# Mutating a minibinder against a DUF2267 domain-containing protein

The starting design is a 64-residue minibinder directed at a DUF2267 domain-containing protein.

Target sequence: MNYDTFVDRVAQRAAAPTERAAALTRAALETLAERLTGGEVLDLAAQLPKPLQQVLKPHPAMEAAERFGAAEFVARVAQRAGVDENVARDGVRAVFTTLREAISGGEFDDVVVQLPRDFRAVVEPVLAPGATRR

Starting binder: SPEAAALQANIIAFAEAYYLTIVRAGKGSREGRRAKRRLKIVFKLLYDLFGNDYYERKYMKRLQ

Co-folded model of the target and the binder:
């Protein structure tokens, strides 16, 4: 999936203009890079277009990851994107839904394995109005 | 840029760590095979982001 398609799908799912969706995408991936081990960040980055690869910055230590839950994840995305937490929560859900489509199923499962169970509400697929189930 | 140089140096450190894991664990081991798959990913990223194929050429010769 190329960059423009990724951002357009986030925009549709978050009900946001393209510029806002791009900011939400960058903020969510920057925050995800803090929550994942560095090896997983690099595995993920390899399946994304270049503008998003540059946003996924691994921890210097391969085994290091910050330990925070979904609420803190959403709060960091809100701060980075300059939006309120409701907009950030919708953006995070949109990004994870789009990420599931953009990368292999095995890679998406590897990402979800590193996330605590309170992420379930943001990693579960969200069907857009009129979308075909896949 | 300083940010780009830092990212490249960080990714290079991952390449070296995966290479050393392959040497220690052996190419035929489960751990060695996993490290080799990740090392190939790191080589692709170094090339795609920075045009840098030096570490791929260096380490692939040693793994032959």
């Amino acid at each position: 999936m190329n960059y423009d398609t990724f951002v357009d799908r986030v925009a549709q799912r978050a009900a946001a203009p393209t510029e806002r969706a791009a900011a939400l995408t960058r903020a969510a991936l920057e925050t995800l890079a803090e929550r994942l081990t560095g090896g997983e960040v690099l595995d993920l980055a390899a399946q994304l277009p270049k503008p998003l690869q540059q946003v996924l910055k691994p921890h210097p230590a391969m085994e290091a990851a910050e330990r925070f839950g979904a609420a803190e994840f959403v709060a960091r995305v809100a701060q980075r994107a300059g939006v309120d937490e409701n907009v950030a929560r919708d953006g995070v859900r949109a990004v994870f839904t789009t990420l599931r489509e953009a990368i292999s199923g095995g890679e998406f499962d590897d990402v979800v394995v590193q996330l605590p169970r309170d992420f379930r509400a943001v990693v579960e697929p969200v069907l857009a109005p009129g979308a075909t189930r896949r | 840029s300083p940010e780009a140089a830092a990212l490249q140096a960080n990714i290079i450190a991952f390449a070296e760590a995966y290479y050393l894991t392959i040497v220690r664990a052996g190419k035929g081991s489960r751990e060695g095979r996993r490290a080799k798959r990740r090392l190939k990913i790191v080589f692709k990223l170094l090339y795609d982001l920075f045009g840098n194929d030096y570490y791929e050429r260096k380490y692939m010769k040693r793994l032959q």

The binder lays two helices against the target. On the first, F14 rests among target G38, L42, P58 and M62, A17 and Y18 lean on target M62, and N10 hydrogen-bonds to the backbone of target P58. On the second, R38 forms salt bridges with target E40 and D43, I41 and L45 lie along the target's helical surface, and D48 makes a backbone hydrogen bond to target K50.

Nothing here is measured: the structures are predictions, and every gain or loss reflects how a model judges the interface. Each mutant is built from and compared with the parent sequence, meaning the best design so far.

## 1. F14Y

Binder F14 sits between a target helix, at G38 and L42, and a target loop, at P58 and M62. With tyrosine, predicted binding is stronger, and the mutant becomes the parent sequence. The ring keeps its neighbors and adds a hydrogen bond to the backbone of target H59, while binder I41 shifts from target D43 to L42. The hydroxyl probably helps by securing the loop without sacrificing aromatic packing.

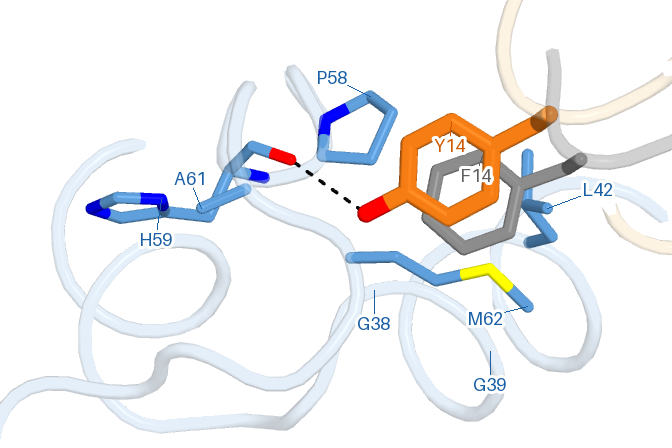
F14Y, with the old side chain in gray, the new one in orange, and target residues including L42, P58, H59 and M62 in blue. The close-ups each come from a single predicted structure, whose polar contacts are dashed; the description keeps to bonds found in a majority of the models.

## 2. I41K

On the binder's second helix, I41 now touches target L42 and A46. Lysine ranks higher and is carried forward. K41 lies against target D43 and A46 and forms salt bridges with D43 and E107. Among other shifts, binder I11 and L45 reach target L42, and binder R37 loses its salt bridge to D43. A long, positive side chain seems better suited to this acidic patch.

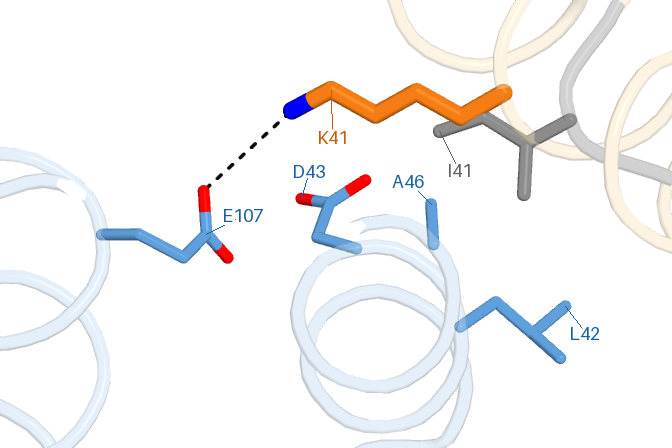
I41K beside target L42, D43, A46 and E107.

## 3. K36L

Binder K36, also on the second helix, has no consistent contact with the target. Predicted binding is essentially unchanged by leucine, so the parent sequence stays. L36 finds no partner either, which likely explains why removing the charge matters so little.

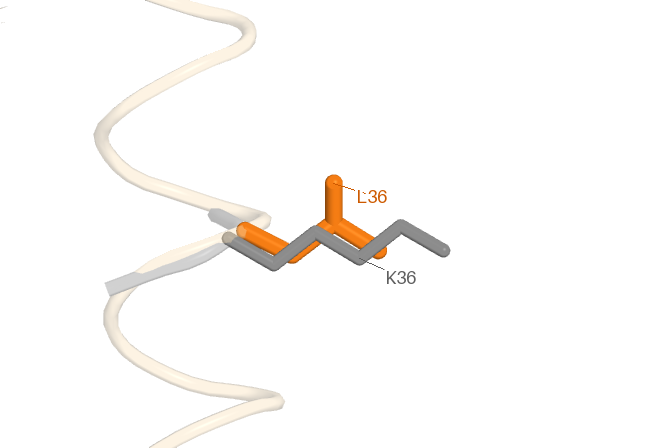
K36L, with no target residue near enough to draw.

## 4. L7V

Early in the binder's first helix, L7 leans on K57 of the target loop. Valine brings a large predicted loss and is dropped. It still touches K57, but binder I11 leaves target L42, and binder R38 trades target E40 for E63. Shorter and less favorable in helices, valine may disturb how this helix sits, though the contacts do not fully explain so large a change.

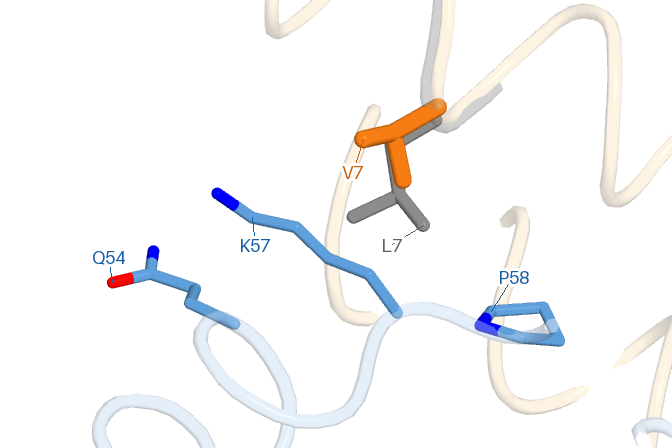
L7V near target Q54, K57 and P58.

## 5. L45Y

Binder L45, on the second helix, nestles among target L42, A45, A46 and Q53. The tyrosine mutant ranks far lower and is set aside. The model cannot place it reliably, so there are no new contacts to interpret. The ring is plausibly too bulky where these helices meet.

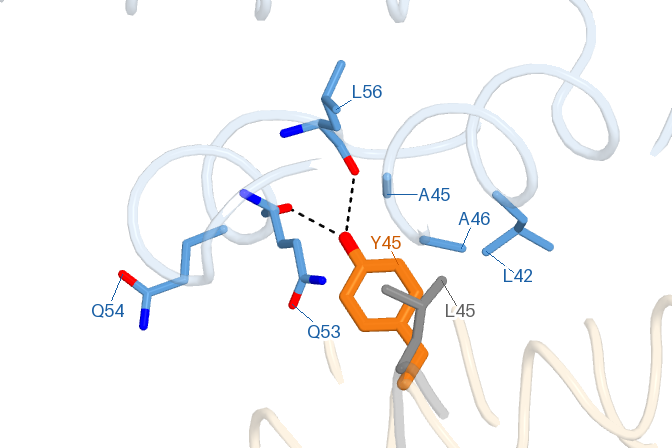
L45Y among target L42, A45, A46 and Q53.

## 6. A17F

The small A17 on the binder's first helix touches target M62. Predicted binding is weaker with phenylalanine, and alanine stays. F17 reaches target M62 and E63, and binder Y18 and R38 also engage E63, but binder I11 loses target L42. The larger side chain may nudge the helix out of position at a cost the added contacts do not repay.

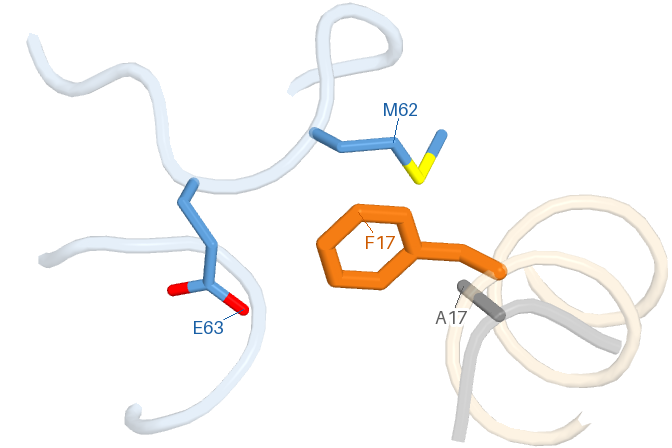
A17F next to target M62 and E63.

## 7. Y14T

Binder Y14 contacts target G38, L42, P58 and M62 and hydrogen-bonds to the H59 backbone. A large predicted loss follows the change to threonine, which is not kept. No dependable binding arrangement emerges. Threonine has a hydroxyl too, but is probably too short to fill the ring's space or reach the loop.

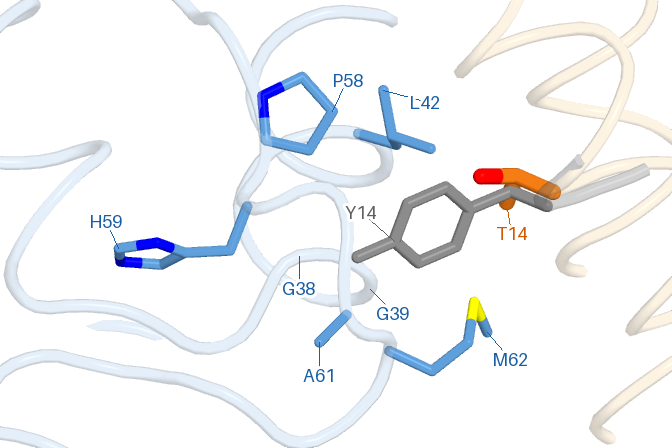
Y14T, laid onto the earlier design's pose, with target G38, L42, P58, H59 and M62.

## 8. V42L

On the second helix, binder V42 only grazes target L42. Leucine here makes predicted binding much weaker, so valine remains. The mutant's position on the target is uncertain. Despite the light contact, the site may have little spare room, or valine may support the binder's own fold.

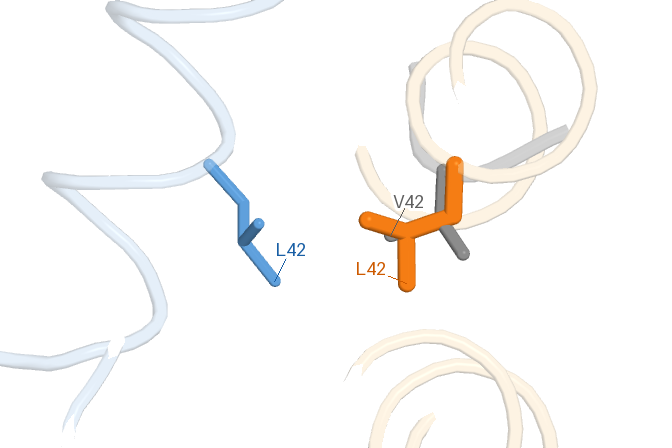
Binder mutation V42L opposite target L42.

## 9. Y14F

This mutation removes the hydroxyl from binder Y14, which bonds to the backbone of target H59, restoring the starting residue with K41 now present. The mutant ranks lower, and tyrosine is retained. The ring still meets target G38, L42, P58 and M62, but the hydrogen bond disappears, as does the contact between binder I11 and target L42. The hydroxyl thus appears useful with either residue tried at binder position 41.

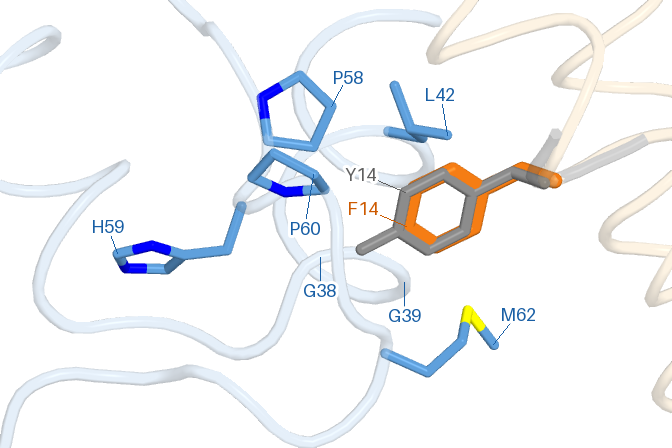
Y14F surrounded by target G38, L42, P58, H59 and M62.

## 10. V42Y

Binder V42, with its glancing contact on target L42, now becomes tyrosine. The predicted loss is large, leaving the parent sequence as it is. The modelled complex is too uncertain to read. Together with the leucine mutant, this suggests that the position tolerates extra bulk poorly, whether aliphatic or aromatic.

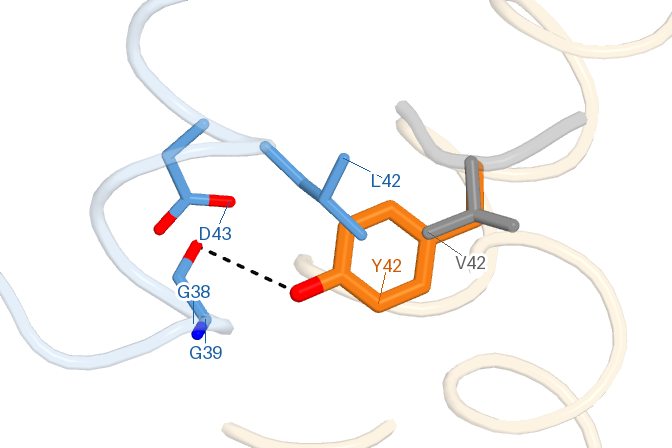
V42Y facing target G38, G39, L42 and D43.

## 11. P2D

P2 sits at the start of the binder's first helix, without a lasting target contact. Aspartate ranks about level with it and is not adopted. D2 also stays clear of the target. Neighboring binder E3 gains a salt bridge to target K57, perhaps too exposed to water to contribute much.

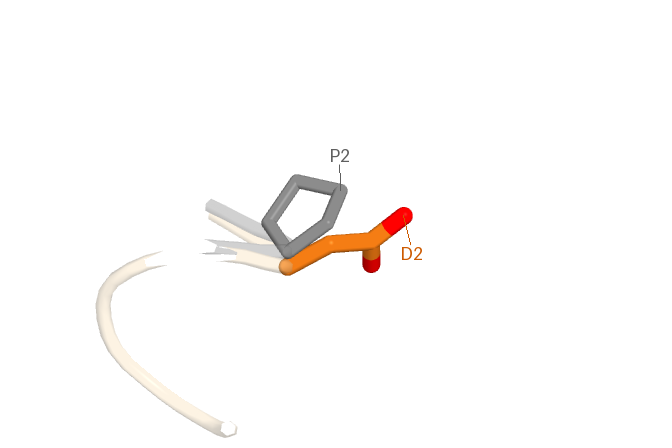
P2D, with no target residue within drawing distance.

## 12. Y14M

Methionine replaces binder Y14, whose ring spans target G38, L42, P58 and M62. Predicted binding is far weaker, and the mutation is discarded. The model settles on no trustworthy placement. Hydrophobic character alone seems insufficient, since a flexible chain offers neither the flat ring nor its hydroxyl.

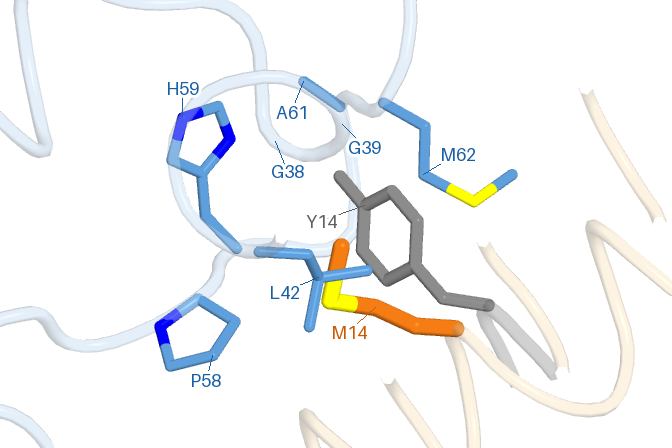
Y14M amid target G38, L42, P58, H59 and M62.

## 13. L45V

Binder L45, in contact with target L42, A45, A46 and Q53, is shortened to valine. The result is a large predicted gain, and this mutant becomes the parent sequence. V45 touches only target A45 and A46, but other binder residues engage: K44 meets target A46, D48 rests against target Q53, and R38 hydrogen-bonds to the backbone of target G39 while giving up its salt bridge to E40. A smaller side chain probably lets the helices settle closer together, which also fits the loss with tyrosine.

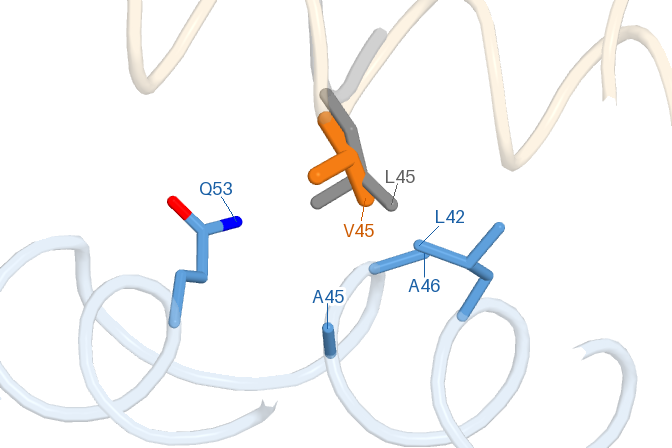
L45V against target L42, A45, A46 and Q53.

## 14. D48L

Farther along the second helix, binder D48 both touches and hydrogen-bonds to target Q53. Leucine ranks far below it, so aspartate stays. L48 keeps the contact but cannot make the side-chain hydrogen bond. Binder R38 loses its bond to the target G39 backbone, although salt bridges return from binder R38 and K41 to target E40 and E107, respectively. The polar link to Q53 may help hold the helix in place.

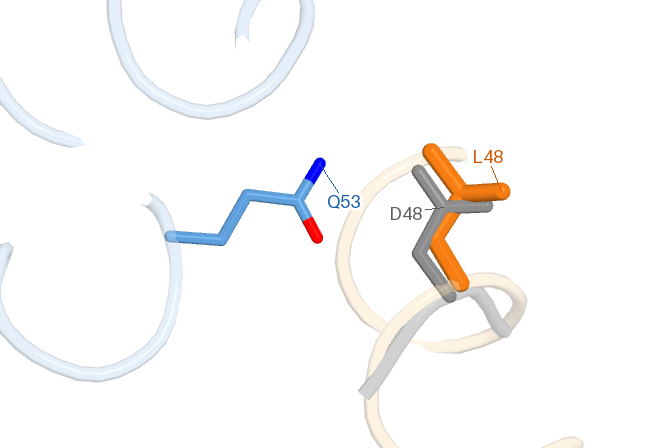
D48L alongside target Q53.

## 15. L20E

L20, on the binder's first helix, makes no regular contact with the target. Glutamate produces neither a clear predicted gain nor a loss, and the parent sequence stands. E20 likewise stays out of the interface, so its charge presumably has little to act on.

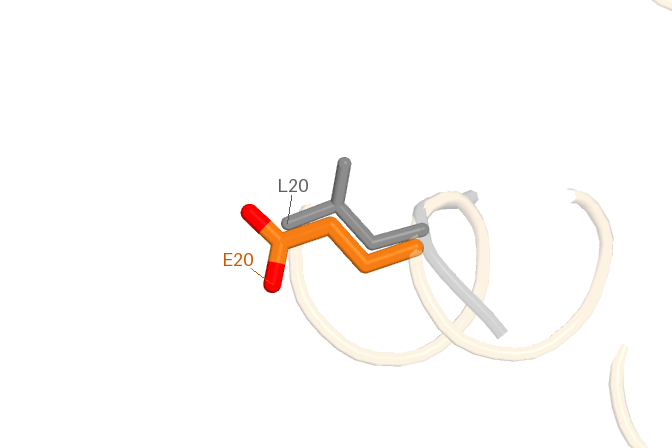
L20E, with no target residue close enough to show.

## 16. N10D

Binder N10, on the first helix, hydrogen-bonds to the backbone of target P58. Predicted binding holds about steady with aspartate, which is not carried forward. D10 loses that bond, having no amide to donate it, and touches target P60 instead. Either the bond contributes little or the new contact offsets it.

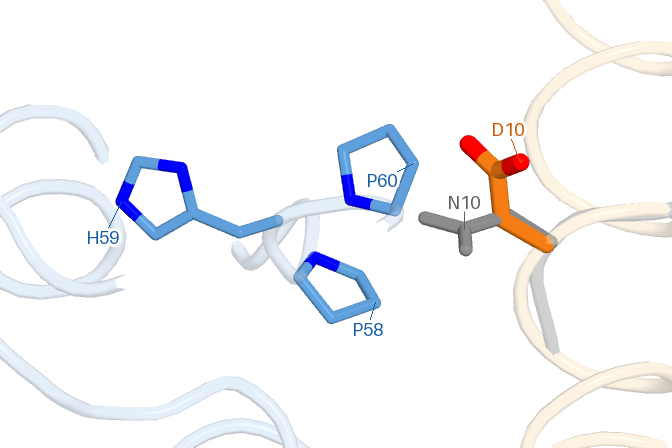
N10D by target P58, H59 and P60.

## The best design and what the target favors

The highest-ranking design carries F14Y/I41K/L45V. Its predicted binding is much stronger than that of the starting design, and its interface is modelled with confidence.

Final binder: SPEAAALQANIIAYAEAYYLTIVRAGKGSREGRRAKRRLKKVFKVLYDLFGNDYYERKYMKRLQ

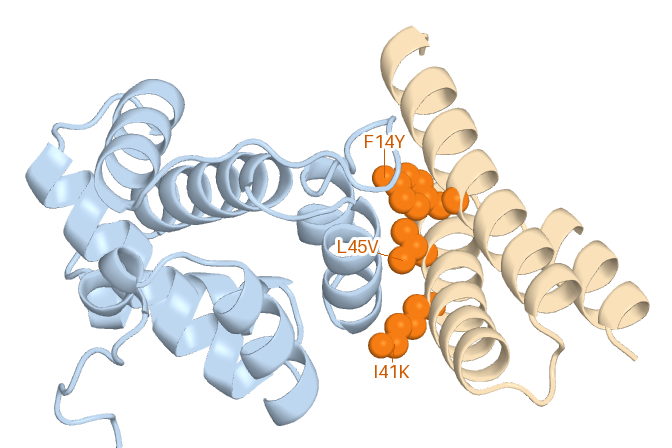
The whole final complex, with the target in pale blue, the binder in pale orange, and side chains that differ from the start as orange spheres.

On the binder's first helix, the predictions favor tyrosine at position 14, with its ring between target G38, L42, P58 and M62 and hydrogen bonds to the loop backbone at H59 and M62. Phenylalanine ranks lower, and threonine and methionine far lower. Around this anchor, they prefer leucine to valine at position 7, against target K57, and alanine to phenylalanine at position 17, against target M62.

On the second helix, they favor compact valines at positions 42 and 45, facing target L42, A45 and A46, and a polar aspartate at position 48 to bond with target Q53. Lysine is preferred to isoleucine at position 41, near acidic target D43 and E107, although its salt bridges are not evident in the final model. Binder R38 pairs with target D43 there.

The substitutions tried at binder positions 2, 10, 20 and 36 make little predicted difference. The predictions argue against adding bulk at 17, 42 or 45, shortening the leucine at 7, making 48 hydrophobic, and giving up the aromatic ring at 14.